Mutations in a minibinder designed against Terasakiella hemerythrin

The starting design is a 69-residue minibinder of three helices, modelled against hemerythrin from Terasakiella. Nothing here has been tested at the bench: the structures and all changes in binding are computed.

Target sequence: MIKIEWDDYLATGIDVIDMDHKILLGLINQVFDVGVEKDDAKLTLILESLADYVDEHFKREEILMQICGYKNLEEHKEKHRKITETVQGLFKIYQTNPALVNIDGFQTFLADWLPTHILNEDHGYKDTLLANRDLIEMVKDRI

Starting design: QLSKKEKLKEAADEFEKRKKDYLAAGGSDELEVSEEEIRYWAKELDLSEDDVRKFAKAQLFILEFYANQ

Folding the sequences together gives this model.
Amino acid sequence: MIKIEWDDYLATGIDVIDMDHKILLGLINQVFDVGVEKDDAKLTLILESLADYVDEHFKREEILMQICGYKNLEEHKEKHRKITETVQGLFKIYQTNPALVNIDGFQTFLADWLPTHILNEDHGYKDTLLANRDLIEMVKDRI
Amino acid sequence: QLSKKEKLKEAADEFEKRKKDYLAAGGSDELEVSEEEIRYWAKELDLSEDDVRKFAKAQLFILEFYANQ
Repeated sequence: MIKIEWDDYLATGIDVIDMDHKILLGLINQVFDVGVEKDDAKLTLILESLADYVDEHFKREEILMQICGYKNLEEHKEKHRKITETVQGLFKIYQTNPALVNIDGFQTFLADWLPTHILNEDHGYKDTLLANRDLIEMVKDRI
Repeated sequence: QLSKKEKLKEAADEFEKRKKDYLAAGGSDELEVSEEEIRYWAKELDLSEDDVRKFAKAQLFILEFYANQ
């Protein structure tokens, strides 16, 4: 397992999205902290929170991409669906058969995956969303 | 005759071994879980076949991510 730190090179420039990414990094780091303590009950709660927040963050991101007219929206949604399916699938097995889930490997994957996704995929929508900042401001409290 | 705990450990060890073999081959080996294997583990672990498919698909996604790094 590895801890990751927020770095400004990850920033998309969209405040609500950058806050979500910081919260996701924090949740991934909490899996590290609780995994070291070997507290299975806390680990279940953190994994549930992570699975729920990933889903909510992607919905927020996809709504913003849609209203701003990002042309690669459907390709980006497909990548979100695959990771959501992975996180939810592993969490479901963890709840009933925790010995099947390599928590160290899963946490390390998320810690590697999230910055990679931000830089390779999320930065692709920066220009489109920033050009529509006024529209994003109008909806930010409703997403 | 294996206990439920020993069956779970055996399943976890098998998945870890497949992961190591796949990465050691540089992602060149075919890494698929057959319907026969899905039925076997669903029975041994008392899980639905659908849940075993989701678990296997998740593990393949993670392995493919690292194979493409």

The binder's third helix lies across a largely helical face of the target. Its Phe55, Ala58, Phe61, Ile62, Phe65 and Tyr66 cover a patch that includes target Thr86, Leu90, Ile93, Phe109 and Trp113. Binder Leu8, Ala12, Leu45 and Leu47 gather around target Asn97 and Leu100. Each design is compared with the parent sequence, the best found up to that point.

The first design changes Phe15 to Tyr and Phe61 to Leu. Phe15 makes no steady target contact, while Phe61 rests on target Lys82, Ile83, Thr86 and Phe109. In this variant, the predicted interaction is weakened, and no reliable pose emerges. Leucine may cover that broad patch less well than a ring, though Tyr15 could also contribute.

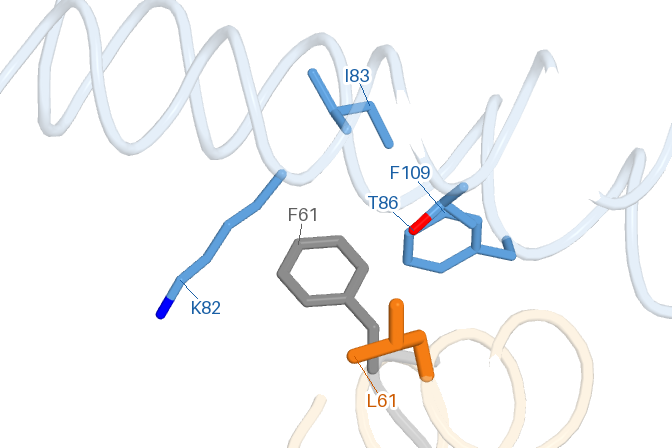
Phe61 to Leu on the parent's pose, with the old side chain gray, the new one orange and target Lys82, Ile83, Thr86 and Phe109 blue. The close-ups each come from a single predicted structure, whose polar contacts are dashed; the text goes by what most predictions agree on, which may be fewer bonds.

The next design changes Leu47 to Phe and Ala58 to Gly. Leu47, in a loop, touches target Asn97, and Ala58 sits against target Thr86 and Leu90. The variant is predicted to associate far less readily than the parent and has no dependable placement. Glycine removes a packing methyl group and tends to destabilize helices, and the larger ring may crowd the loop.

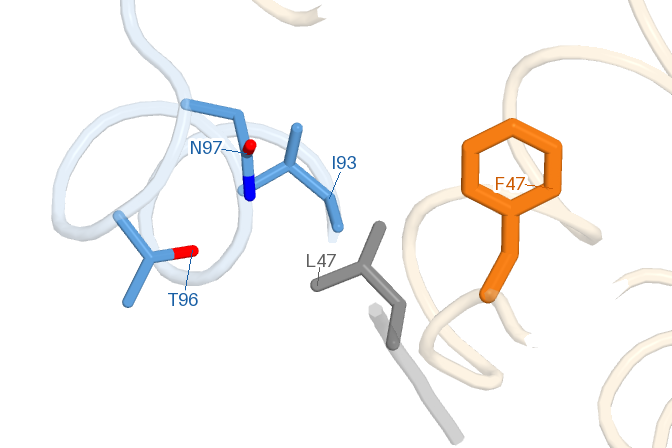
Leu47 to Phe on the parent's pose, near target Ile93, Thr96 and Asn97.

The same two positions are then varied as Leu47 to Ala and Ala58 to His. Applied to the parent, the pair strongly disfavors predicted binding, leaving the pose uncertain. Histidine may be too bulky for the space beside target Thr86 and Leu90, while alanine shortens the loop's reach.

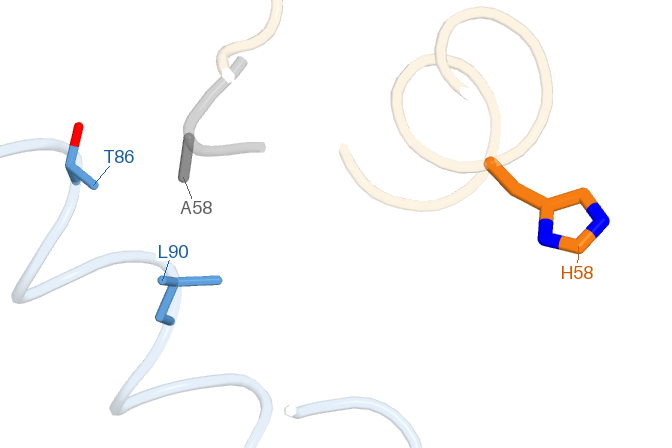
Ala58 to His on the parent's pose, beside target Thr86 and Leu90.

Asp46 to Asn and Lys54 to Leu alter a loop residue and a third-helix residue, neither in steady contact with the target. If both are introduced, binding is expected to improve. Leu54 now lies against target Gly89, and binder Asp51 gains contact with target Ile93, while Asn46 stays free. Glycine leaves an exposed patch of helix that leucine plausibly covers. This design becomes the parent.

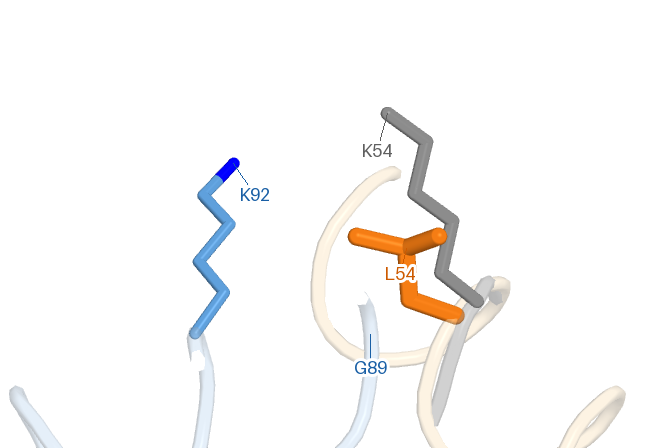
Lys54 to Leu, with target Gly89 and Lys92.

Arg39 to Glu and Asp51 to Leu follow. Arg39, in the second helix, has no steady contact; Asp51 forms a salt bridge with target Lys92 and touches Ile93. The pair yields a much tighter predicted binder. Leu51 packs against Lys92, binder Leu47 reaches target Ile93, and the backbones of binder Leu45 and Asn46 hydrogen-bond to target Asn97. Nonpolar packing along the lysine's carbon chain may be worth more than the exposed salt bridge, although Glu39, which makes no contact, could help indirectly. Both mutations are kept.

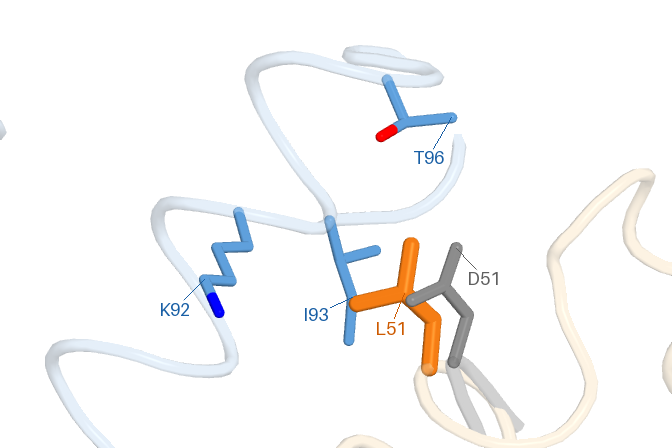
Asp51 to Leu, with target Lys92, Ile93 and Thr96.

Leu51 to Thr and Tyr66 to Val act at opposite ends of the third helix. Leu51 leans on target Lys92, while Tyr66 contacts target Phe109 and hydrogen-bonds to Asp112. In this variant, the predicted interaction is greatly weakened, with no trustworthy pose. Both replacements are shorter and β-branched, which may cost packing and helix stability, and valine cannot make the side-chain hydrogen bond.

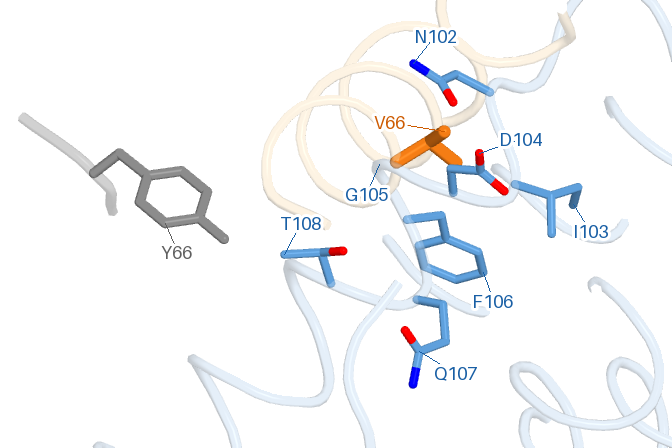
Tyr66 to Val on the parent's pose, with target residues Asn102 through Thr108.

Ser28 to Asp, in a loop, and Glu44 to Lys, in the second helix, replace residues with no steady target contact. The variant is predicted to associate more readily than the parent. Neither new side chain engages the target. Binder Leu51 picks up target Ile93, while contacts from binder Lys5 to target Ala99 and binder Leu54 to target Glu85 drop out. These shifts do not clearly explain the gain. The pair is carried forward.

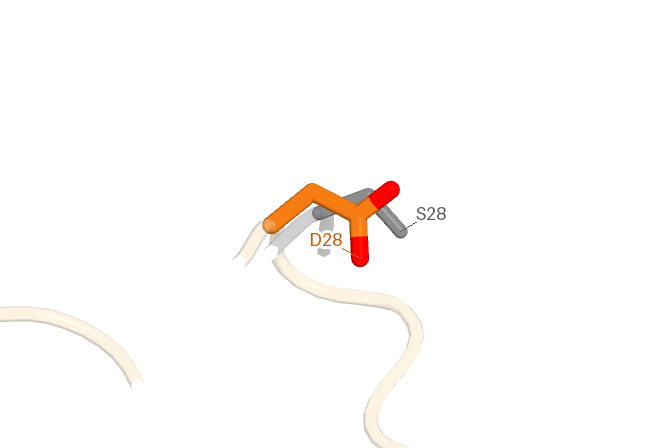
Ser28 to Asp, with no target residue close enough to draw.

Lys19 to Val and Ala25 to Ser both fall in the first helix, clear of the interface. Applied to the parent, they favor predicted binding. Both positions remain out of contact, and binder Leu51 loses a contact with target Thr96, so the interface offers no evident cause. This design is the new parent.

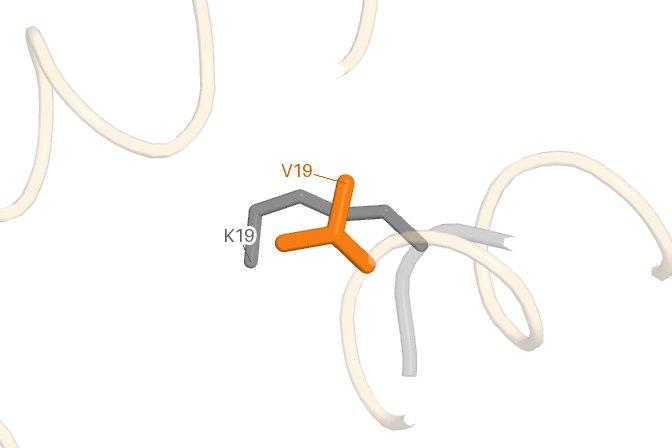
Lys19 to Val, with no target residue within drawing range.

Ala58 to Gly is next paired with Ile62 to Val. Both original residues touch target Thr86, with Ala58 also meeting Leu90 and Ile62 meeting Phe109. If these mutations are introduced, binding is expected to weaken sharply, and the model settles on no clear pose. Each removes just one carbon, suggesting a close fit at the center of the interface, though glycine may also loosen the helix.

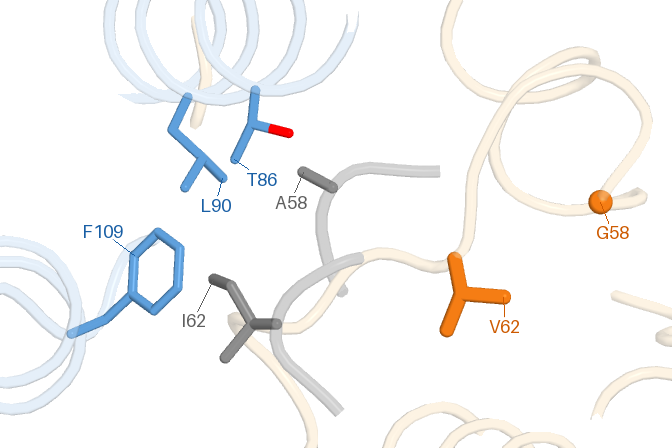
Ile62 to Val and Ala58 to Gly on the parent's pose, with target Thr86, Leu90 and Phe109.

Phe55 to Leu and Phe61 to Gly replace two rings. Phe55 contacts target Leu90, Ile93 and Leu100, and Phe61 spans the patch from target Lys82 to Phe109. The pair yields a far looser predicted binder. Leu55 retains only Ile93, and Gly61 just grazes Thr86. Binder Leu54 gains target Lys92, but the backbone hydrogen bonds to target Asn97 vanish, as does binder Leu47's contact with Ile93. Lost nonpolar coverage is the likely cause.

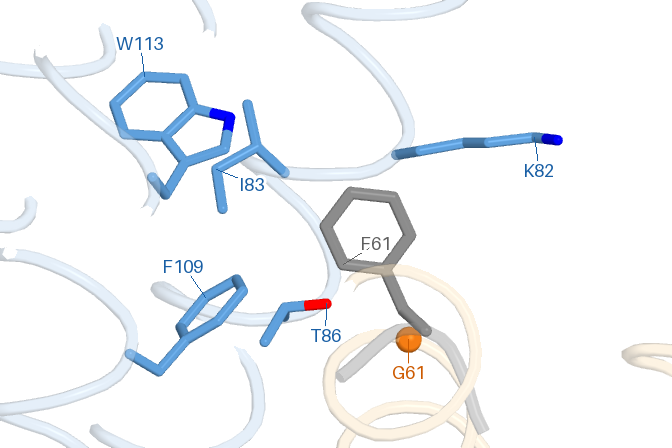
Phe61 to Gly, with target Lys82, Ile83, Thr86, Phe109 and Trp113.

Ile62 to Tyr and Tyr66 to Trp enlarge two residues that share target Phe109. Ile62 also touches target Thr86, and Tyr66 hydrogen-bonds to target Asp112. In this variant, the predicted interaction is weakened. Both new rings meet Phe109, but Tyr62 loses Thr86, and Trp66 touches Asp112 without the hydrogen bond. Added bulk apparently does not make up for those contacts.

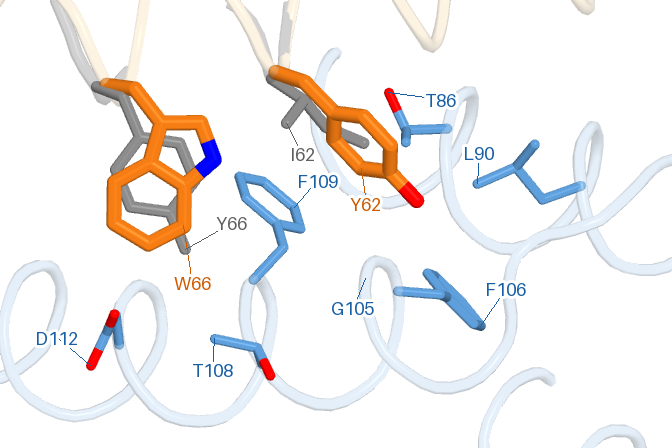
Tyr66 to Trp and Ile62 to Tyr, with target residues including Thr86, Phe109 and Asp112.

Phe55 to Asn and Ile62 to Trp alter the residues over target Leu90, Ile93 and Leu100 and over target Thr86 and Phe109, respectively. The variant is predicted to associate much less readily and cannot be placed reliably. Asparagine would put a polar amide against a hydrophobic patch, and tryptophan may overfill the isoleucine's space.

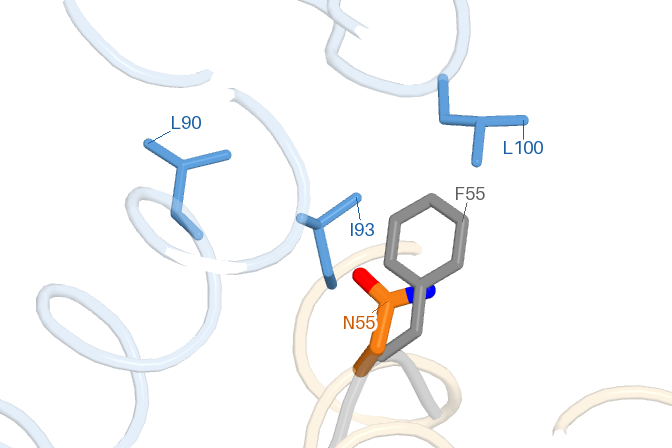
Phe55 to Asn on the parent's pose, with target Leu90, Ile93 and Leu100.

In the next design, Ala12 goes to Trp and Leu51 to Trp. Ala12 faces target Leu100, and Leu51 contacts target Lys92 and Ile93. Applied to the parent, the two heavily disfavor predicted binding, and no convincing pose results. One or both large rings probably hold the surfaces apart.

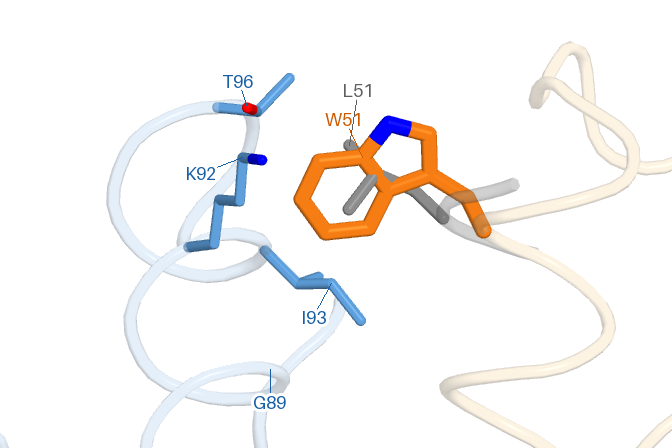
Leu51 to Trp on the parent's pose, with target Gly89, Lys92, Ile93 and Thr96.

Leu8 to Phe and Asp29 to Asn come next. Leu8 touches target Asn97 and Leu100, while Asp29 forms a salt bridge from its loop to target Lys82. If both are introduced, binding is expected to stay about the same. Phe8 keeps both contacts, but the salt bridge goes, along with binder Asn46's backbone hydrogen bond to Asn97. These interactions may be dispensable, or the ring may offset their loss. The parent is retained.

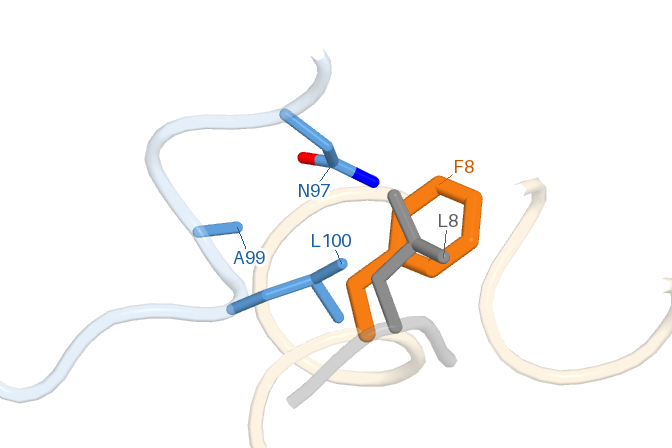
Leu8 to Phe, with target Asn97, Ala99 and Leu100.

Leu51 to Asp and Leu54 to Lys restore two starting residues. In the parent, Leu51 contacts target Lys92 and Ile93, and Leu54 lies against target Glu85. The reversal yields a much looser predicted binder in a different pose, where Asp51 has no steady contact and Lys54 meets target Leu135. This suggests that the leucines, as a pair, help hold the current design on its site.

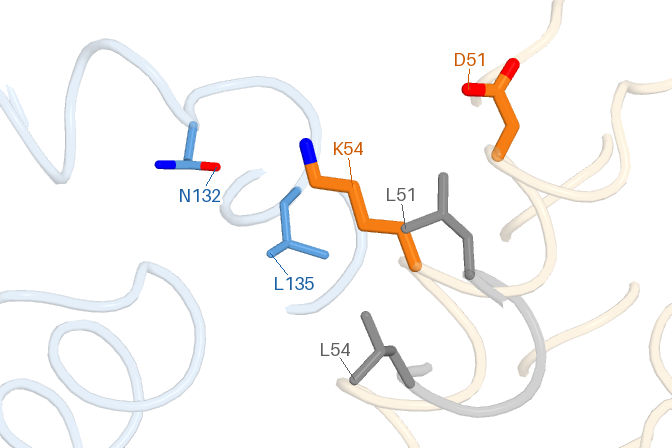
Leu54 to Lys and Leu51 to Asp, with the old binder laid onto the new pose, near target Asn132 and Leu135.

Lys9 to Ala and Ile62 to Ala trim residues that contact target Ala99 and target Thr86 and Phe109, respectively. In this variant, the predicted interaction is severely weakened, and the pose is unresolved. Alanine probably leaves a gap where isoleucine fits, though the loss of Lys9 may contribute.

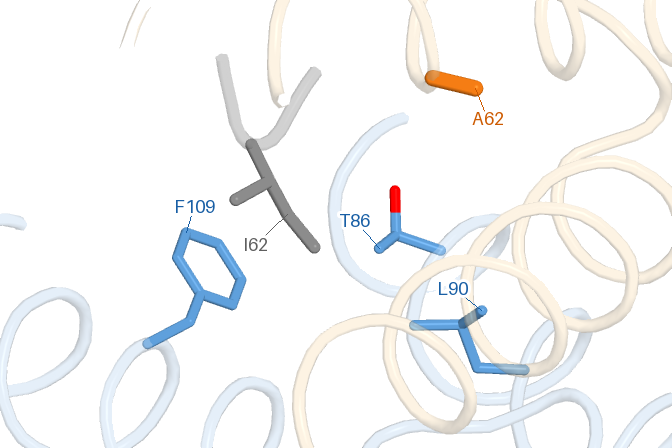
Ile62 to Ala on the parent's pose, with target Thr86, Leu90 and Phe109.

The best design overall carries Lys19 to Val, Ala25 to Ser, Ser28 to Asp, Arg39 to Glu, Glu44 to Lys, Asp46 to Asn, Asp51 to Leu and Lys54 to Leu. Its predicted binding is far better than the starting design's, and its interface is modelled with confidence.

Final design: QLSKKEKLKEAADEFEKRVKDYLASGGDDELEVSEEEIEYWAKKLNLSEDLVRLFAKAQLFILEFYANQ

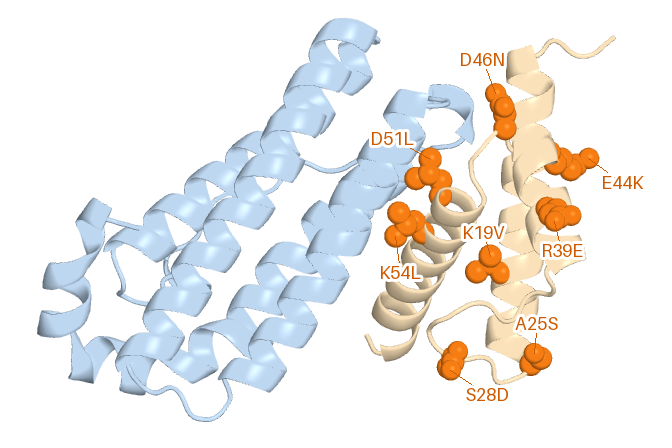
The final complex, with the target pale blue, the binder pale orange and side chains that differ from the start as orange spheres.

Because the mutations come in pairs, preferences at single positions are inferences. The predictions favor a closely fitted, mostly nonpolar third helix on the binder: rings at Phe55 and Phe61, a small Ala58 against target Thr86 and Leu90, and a medium-sized Ile62 against target Phe109. Phe65, never varied, reaches target Trp113, and Tyr66 supplies a hydrogen bond to target Asp112. Leucines at binder positions 51 and 54 are favored over the original charged pair, even beside target Lys92 and Glu85. At the edge, Leu47 and a small Ala12 meet target Leu100, the backbone of binder residues 45 and 46 bonds to target Asn97, and position 8 appears to accept leucine or phenylalanine. The predictions argue against glycine in the contact helix, smaller or polar replacements for its rings, shrinking position 62, and bulky side chains at positions 12, 51, 58 and 62.